# Fitting a nanobody to an acidic face of a universal stress protein

An acidic protein surface poses an awkward chemical problem. Its carboxylates are comfortable in water, and a binder that covers them has to replace the interactions they lose. This site, on a universal stress protein from Halanaerobium, mixes glutamates and aspartates on helices and a loop with a partly hydrophobic strand, so charge and shape have to be matched together.

The target sequence: MNKILVAVDGSDSSKRAAEKAAELALSLDSEVTLIHVHTETAKPPTDQFNEVASYLSAETLAEIMDQKEERIRNEKEKIVEEAAVFFDKKGIEINKEVLYGDPADVVCDYAEENGFDLIVLADKGQGKVKRFLLGSISDKVVRHANISVLIVK

The starting nanobody: QVQLQESGGGLVQAGGSLRLSCAASGGTLSDYTMAWFRQAPGKAREFAAGIGAGTSITDYEDSVKGRFTISRDNAKNTMYLQMNSLKPEDTAVYYCAATRDYSRRYRRDPEGYDYWGKGTQVTVSS

Predicted complex (target, then binder):
Amino acid sequence: MNKILVAVDGSDSSKRAAEKAAELALSLDSEVTLIHVHTETAKPPTDQFNEVASYLSAETLAEIMDQKEERIRNEKEKIVEEAAVFFDKKGIEINKEVLYGDPADVVCDYAEENGFDLIVLADKGQGKVKRFLLGSISDKVVRHANISVLIVK
Amino acid sequence: QVQLQESGGGLVQAGGSLRLSCAASGGTLSDYTMAWFRQAPGKAREFAAGIGAGTSITDYEDSVKGRFTISRDNAKNTMYLQMNSLKPEDTAVYYCAATRDYSRRYRRDPEGYDYWGKGTQVTVSS
């Protein structure tokens, strides 16, 4: 295993998955990338937001939108930074990525395009799951990935 | 909502070079899959080059491969297209386009992109 992709979502289970991946990466001397996929899809602006925006100068509106985008990005980067602590503690240098789209599709596509050997993720995510079922994201990744997948319980 | 602005177009002799820029505001460019499309008069808008969100993975249409280089400067929030060895058939309006969705199946399709610049004219004379 030369390259390991670890998918995290900020949940306790994904942090356990990251911690296990750090143990594995240290033993195998693997290159690691932590990835978080935000599921924000295209959404139309509300009519009330558009009406208020029409009263603002273009400069003021641009500043507000830039600050909002920066806050959202910082929140998602924090998810990855929190998981990175398990690797920092072991002296493992890692790559960090925040991407957008369907989490299962993006994880599989990113892993394939960048030549990863292993995908590591939790059996549960932010959603609720019966104990005998994988979460929807992990189930899709296991079914559709063309490389090895490690599910951490 | 990201806004895109192209620059750097112009008139150049065959064999010459141009560098196009696409400056982004209202979003962080590395979050987006980006592409350059081009449209010659009377033709459909066609993919020229693309760069994936959060990565250095690039893709090129066969006719520009080896001559065009796409890159991204995150510090300047700007995408570039370096065009070398230009030919008259490269004459077109060049558009930068962006989408947040990290999906391989939409990268060459104009319909897969949500945000577009206004375009910049590139004219290559004989």

All structures here were computed, and every verdict on binding is a prediction drawn from a modeled interface, not a measurement. Residues are numbered sequentially along each chain, without an antibody numbering scheme.

In the starting model, the binder's CDR3 made most of the contacts. Its Arg100 paired with target Glu40 and Glu69, its Arg104 and Arg107 met an acidic helix, and its Tyr102 lay between that helix and the strand. Each mutant was built on, and compared with, the best design so far, here called the working design.

## 1. Thr55→Pro

Thr55→Pro ranked worse. This CDR2 threonine had only grazed target Tyr110 and Asn114, and the mutant could not be placed reliably on the target. With so little contact to lose, proline's rigid backbone is a plausible cause.

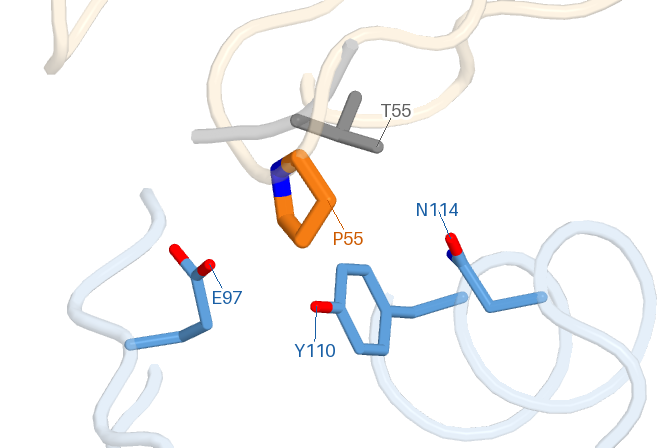
Thr55→Pro overlaid on the earlier pose near target Glu97, Tyr110 and Asn114, with the old side chain gray, the new one orange and target residues blue. Here and below, any dashes link polar atoms that lie close in one sampled model; only those that persist from model to model count as bonds in the text.

## 2. Ser30→Thr + Arg100→Ile + Tyr102→Lys

Ser30→Thr + Arg100→Ile + Tyr102→Lys was predicted to diminish binding sharply, and left the pose uncertain. Binder Ser30 had hardly reached target Arg73, but the other positions were heavily engaged. Isoleucine cannot reproduce Arg100's salt bridges, and lysine lacks the ring that Tyr102 laid against target Leu99, Val106, Asp109 and Tyr110. Either loss could have mattered.

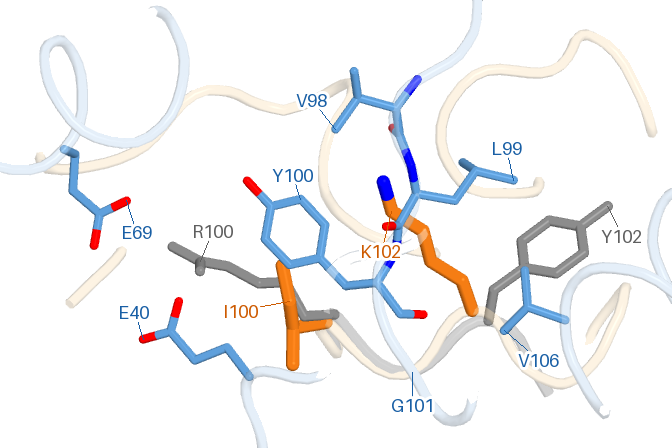
Arg100→Ile and Tyr102→Lys overlaid on the earlier pose, with target Glu40, Glu69, Leu99, Tyr100 and Val106.

## 3. Thr28→Glu + Asp101→Tyr + Arg107→Lys

Thr28→Glu + Asp101→Tyr + Arg107→Lys ranked far lower. In the binder, Thr28 had rested on target Arg73, Asp101 had skimmed the strand, and Arg107 had formed a salt bridge with target Glu113. Lysine kept the charge, though with less reach. No dependable pose emerged, so the cost could not be assigned to any one swap.

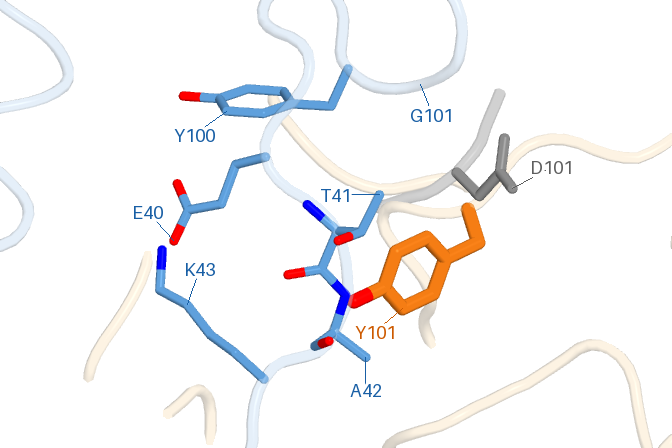
Asp101→Tyr overlaid on the earlier pose, beside target Glu40 to Lys43, Tyr100 and Gly101.

## 4. Ala53→Phe

Ala53→Phe made a much poorer predicted binder. The small CDR2 alanine had only just reached target Leu99. A phenyl ring is a reasonable partner for leucine, yet this mutant had no convincing docked position, and the contacts do not explain why.

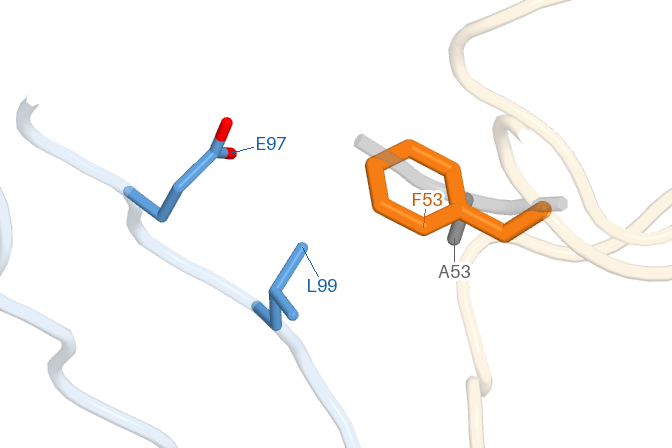
Ala53→Phe beside target Glu97 and Leu99.

## 5. Tyr102→Trp

Tyr102→Trp was predicted to destabilize the complex severely. Besides packing between strand and helix, the binder's tyrosine had hydrogen-bonded to target Glu113 and, backbone to backbone, to target Tyr100. Tryptophan gave no trustworthy pose. It is bulkier and lacks the hydroxyl, which suggests that being aromatic is not enough here.

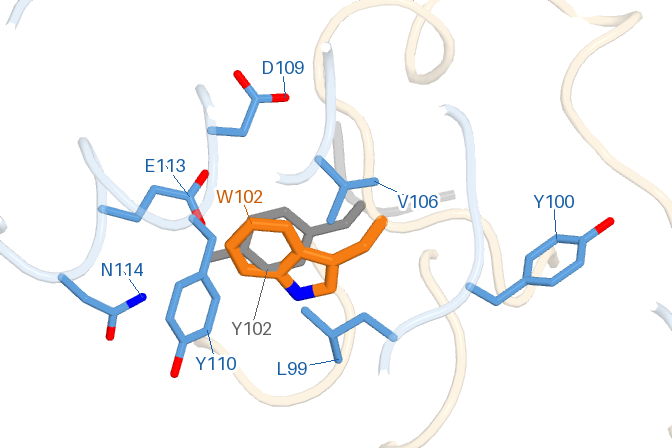
Tyr102→Trp among target Leu99, Tyr100, Val106, Asp109, Tyr110 and Glu113.

## 6. Asp31→Pro + Thr55→Ser + Tyr102→Leu

Asp31→Pro + Thr55→Ser + Tyr102→Leu ranked much worse, again without a settled pose. Proline removed the CDR1 carboxylate that had paired with target Arg73, while serine replaced a marginal contact. Leucine kept binder position 102 hydrophobic but gave up the ring and hydroxyl, a likely contributor that was not tested separately.

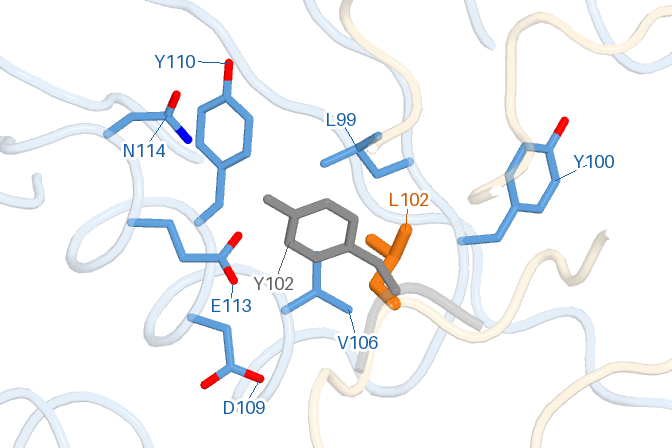
Tyr102→Leu overlaid on the earlier pose, with target Leu99, Val106, Tyr110 and Glu113.

## 7. Asp31→Arg + Ala53→Phe + Ile57→Val

Asp31→Arg + Ala53→Phe + Ile57→Val was predicted to boost binding, and the mutant became the working design. Binder Arg31 traded aspartate's salt bridge with target Arg73 for one with Glu97 and hydrogen-bonded to the target's Val98 backbone, although its positive charge sat close to Arg73. The binder's Phe53 packed on target Leu99, and its Val57 settled against target Glu113, which isoleucine had only brushed. Binder Asp101 also came to rest on target Tyr100.

Phe53 alone had ranked far lower, so its effect evidently depended on one or both accompanying swaps.

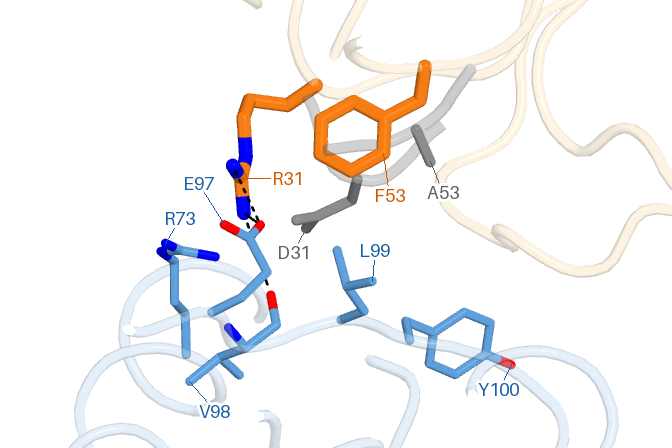
Asp31→Arg and Ala53→Phe beside target Arg73, Glu97, Val98 and Leu99.

## 8. Ser103→Asp

With Ser103→Asp, the design ranked far lower and its pose became unreliable. This CDR3 serine had lightly touched target Asp102, Asp105, Val106 and Asp109. Adding a carboxylate among those aspartates probably caused repulsion: even a residue with little contact feels the charges around it.

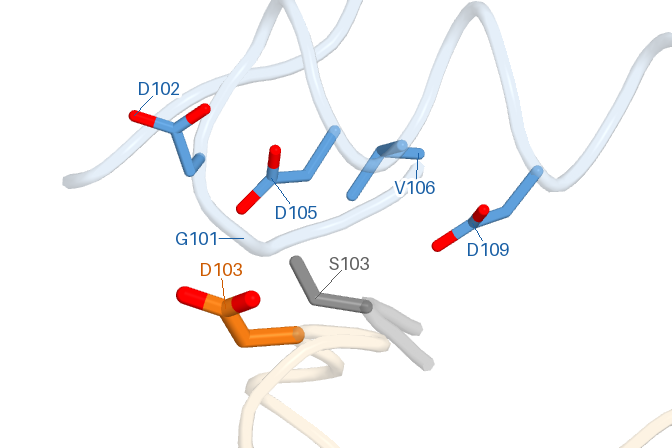
Ser103→Asp overlaid on the earlier pose near target Asp102, Asp105, Val106 and Asp109.

## 9. Asp101→Leu

Asp101→Leu ranked higher and was carried forward. The binder's aspartate had packed on target Tyr100, and leucine kept that contact while reaching target Glu40. Replacing an acid near a glutamate with a hydrophobic side chain probably eased repulsion and improved packing.

Next door, binder Arg100 regained its salt bridge with target Glu40 and packed on Glu69. The gain came despite losses elsewhere: binder Arg31's salt bridge with target Glu97, binder Tyr102's contact with Leu99, and binder Arg104's backbone hydrogen bond to Asp109.

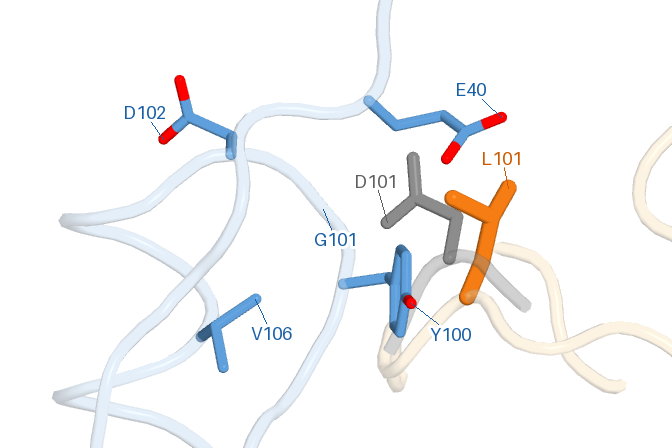
Asp101→Leu beside target Glu40, Tyr100, Gly101 and Asp102.

## 10. Gly52→Ala + Arg105→Lys + Asp114→Gly

Gly52→Ala + Arg105→Lys + Asp114→Gly gave a better predicted binder, and all three swaps were kept. None of the new residues held a steady contact. Previously, binder Arg105 and Asp114 had only grazed target Asp105 and Lys43, respectively.

The gains appeared elsewhere in CDR3: Leu101 reached target Thr41, Tyr106 packed on target Ala42, and Arg104 recovered its backbone hydrogen bond to target Asp109. The loop may have seated better, though which swap helped is unknown.

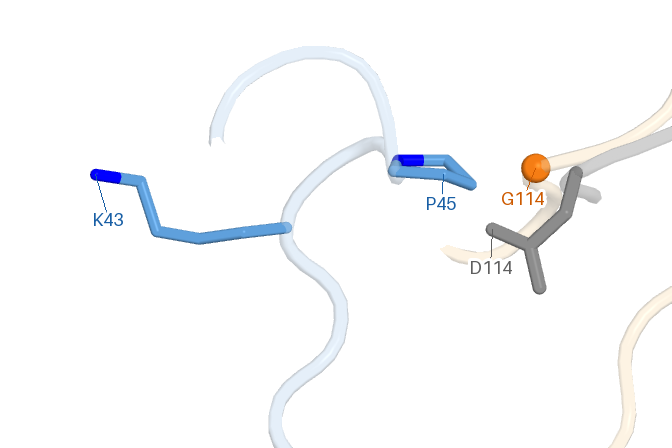
Asp114→Gly near target Lys43 and Pro45.

## 11. Val57→Ile + Leu101→Phe + Gly112→Ser

Val57→Ile + Leu101→Phe + Gly112→Ser was predicted to diminish binding. Binder Ile57 packed on target Glu113 as valine had, and binder Ser112 stayed marginal near target Ala42. The binder's Phe101 kept leucine's contacts with target Glu40, Thr41 and Ala42 and added Gly101, but neighboring Tyr102 lost a hydrogen bond to target Asn114. The larger ring may have nudged CDR3, although the other swaps could also be responsible.

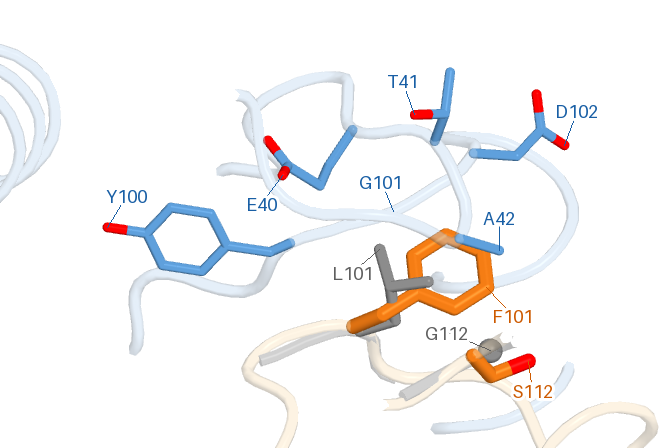
Leu101→Phe and Gly112→Ser with target Glu40, Thr41, Ala42 and Gly101.

## 12. Thr55→Gly

Thr55→Gly was predicted to stabilize the complex and joined the working design. Threonine had scarcely touched target Asn114, and glycine made no lasting contact, but nearby binder Phe53 now packed on target Tyr110. Since proline here had ranked worse, a reasonable inference is that CDR2 benefits from extra room or backbone freedom at this position.

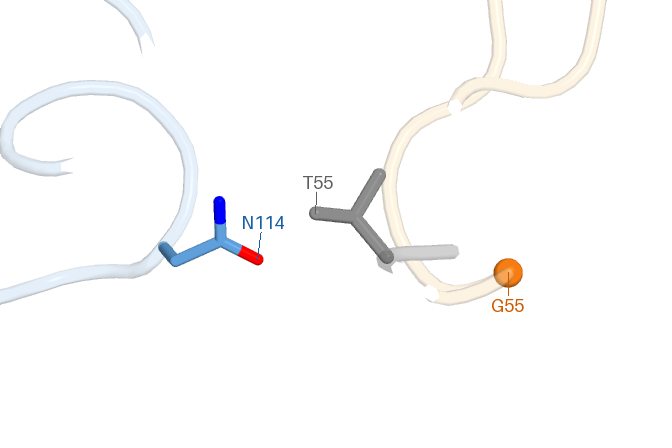
Thr55→Gly near target Asn114.

## 13. Arg107→Gln

Arg107→Gln ranked far worse. The binder's arginine had formed a salt bridge with target Glu113, whereas neutral glutamine found no steady partner. Binder Phe53 also lost its packing on target Glu97 and Tyr110. Binder Arg31 regained its bonds to target Glu97 and Val98, but that did not compensate, suggesting that the charge pair helps anchor the interface.

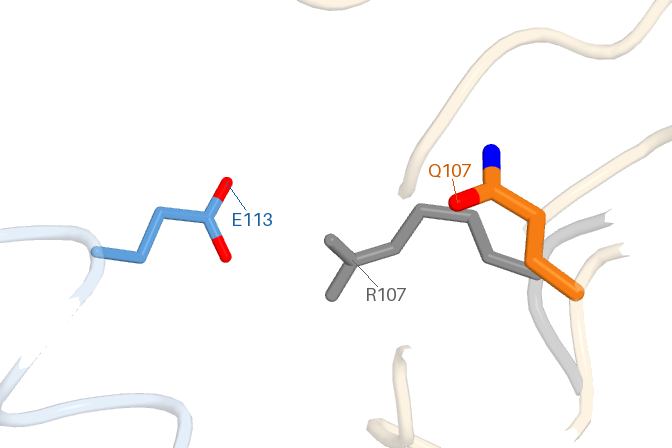
Arg107→Gln beside target Glu113.

## 14. Tyr106→Met

A much poorer predicted binder resulted from Tyr106→Met. The CDR3 tyrosine had packed on Ala42 in the target's loop, and methionine made no persistent contact. Binder Phe53 slipped off target Glu97, while binder Arg31 left target Arg73 to pair with that glutamate. The drop was large for so modest a contact, so the ring may also support the shape of CDR3.

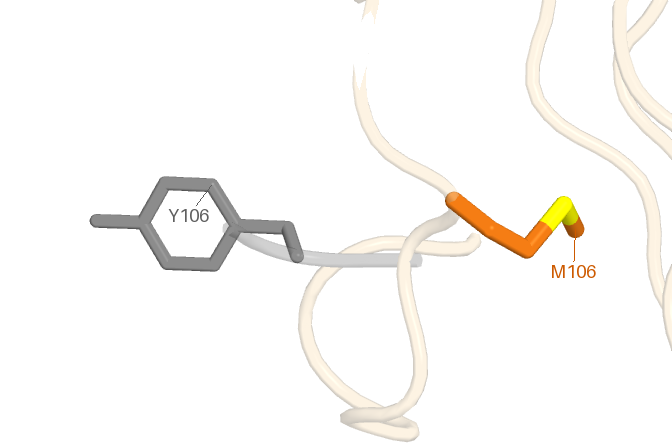
Tyr106→Met with the old binder overlaid on the new pose, and no target residue near enough to draw.

## 15. Gly26→His + Leu101→Arg + Tyr115→His

Gly26→His + Leu101→Arg + Tyr115→His ranked lower. In CDR1, His26 added packing on target Ala62 and Asp66 and a hydrogen bond to the latter, while binder His115 lost tyrosine's faint touch on target Glu69. Binder Arg101 packed on target Glu40 without forming a salt bridge, and gave up leucine's contacts with Thr41 and Ala42. Binder Tyr106 left Ala42 too. A looser hold on the target's loop may have outweighed the CDR1 gain.

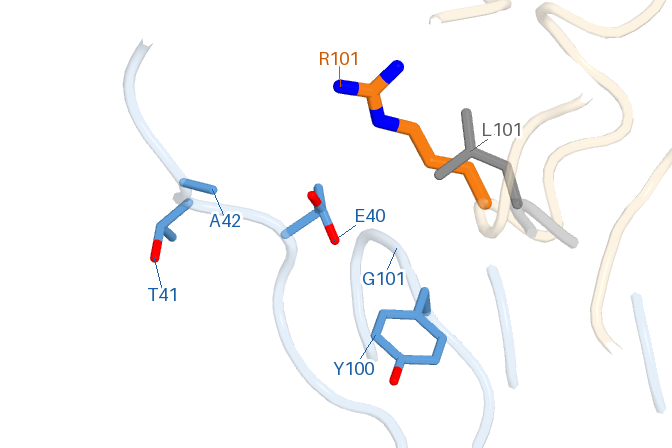
Leu101→Arg beside target Glu40, Thr41 and Ala42.

## 16. Arg31→Asp + Tyr102→Met + Glu111→Tyr

Arg31→Asp + Tyr102→Met + Glu111→Tyr was predicted to destabilize the complex greatly. The pose shifted, and the restored binder Asp31 did not recover its original salt bridge. Binder Met102 kept the backbone bond to target Tyr100 and packed on Leu99, Val106 and Tyr110, but lost tyrosine's hydrogen bonds to Glu113 and Asn114.

The binder's new Tyr111 reached target Pro44 and Pro45, while its Gln1 left target Met65 and its Phe53 left Leu99. With so much moving, no single cause could be isolated.

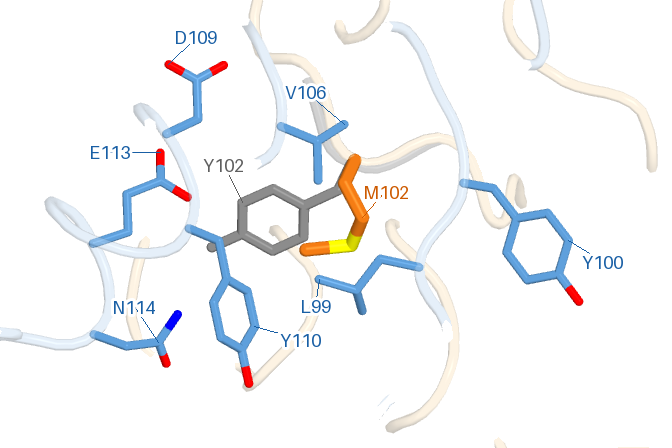
Tyr102→Met among target Leu99, Tyr100, Val106, Tyr110, Glu113 and Asn114.

## 17. Arg104→Asn

Arg104→Asn was predicted to diminish binding substantially. The binder's arginine had packed on target Asp109 and Glu113 and formed salt bridges with Asp109 and Glu112. Of these helix contacts, asparagine kept none, holding on only through its backbone hydrogen bond to Asp109. This acidic helix appears to need a long, positively charged partner.

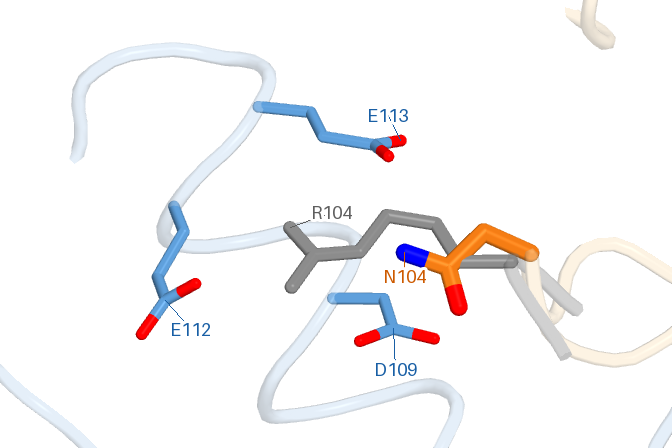
Arg104→Asn facing target Asp109, Glu112 and Glu113.

## 18. Phe53→Trp + Leu101→Tyr + Tyr106→Thr

Phe53→Trp + Leu101→Tyr + Tyr106→Thr ranked much lower. Binder Trp53 covered the same target residues as phenylalanine: Glu97, Leu99 and Tyr110. Binder Tyr101 kept leucine's loop contacts, adding packing on target Tyr100 and a hydrogen bond to the Thr41 backbone. However, binder Thr106 lost contact with target Ala42, and binder Gln1 left target Met65. Given the methionine result, removing Tyr106 is the leading suspect, though the larger rings may have contributed.

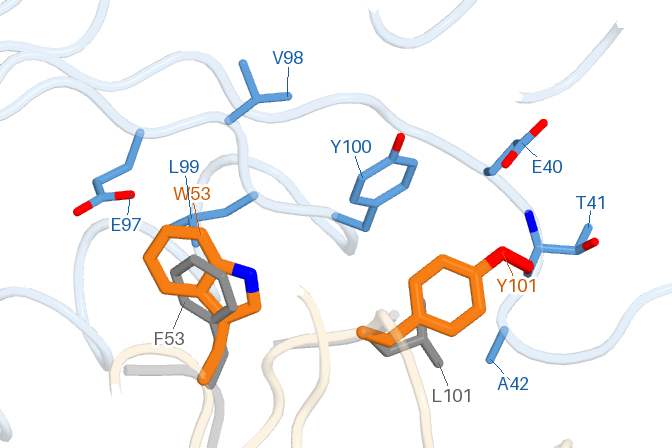
Leu101→Tyr and Phe53→Trp with target Glu40, Thr41, Ala42, Glu97, Leu99 and Tyr100.

## What this target wants

The best design was mutant 12, which ranked far higher than the starting nanobody and had a confidently predicted interface. It carried Asp31→Arg + Gly52→Ala + Ala53→Phe + Thr55→Gly + Ile57→Val + Asp101→Leu + Arg105→Lys + Asp114→Gly.

Its sequence: QVQLQESGGGLVQAGGSLRLSCAASGGTLSRYTMAWFRQAPGKAREFAAGIAFGGSVTDYEDSVKGRFTISRDNAKNTMYLQMNSLKPEDTAVYYCAATRLYSRKYRRDPEGYGYWGKGTQVTVSS

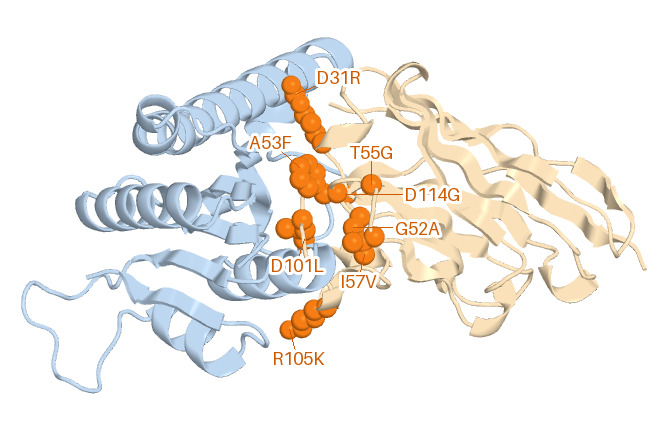
The final complex, with the target pale blue, the binder pale orange and side chains that differ from the start as orange spheres.

The predictions favor a CDR3 that combines positive charge with well-fitted packing. Binder Arg104 and Arg107 meet the target's acidic helix at Asp109, Glu112 and Glu113, and binder Arg100 pairs with target Glu40. Binder Tyr102 packs on that helix and hydrogen-bonds to both helix and strand. Against the target's loop, the models prefer a medium hydrophobic side chain, leucine, at binder position 101 and a tyrosine ring at 106.

In CDR2, they favor glycine at 55 and, in the right company, phenylalanine at 53 over target Leu99 and Tyr110. Binder Val57 and Arg31 arrived with that phenylalanine, so their separate value is uncertain, especially as Arg31 ended up beside the like-charged target Arg73. The framework's Gln1 adds contacts with target Met65 and Asp66.

The predictions argue against acids at binder positions 101 and 103, proline at 55, neutral replacements for Arg104 or Arg107, and giving up either Tyr102 or Tyr106. They also gave no reward to mutants that added contacts at the edges while loosening this core.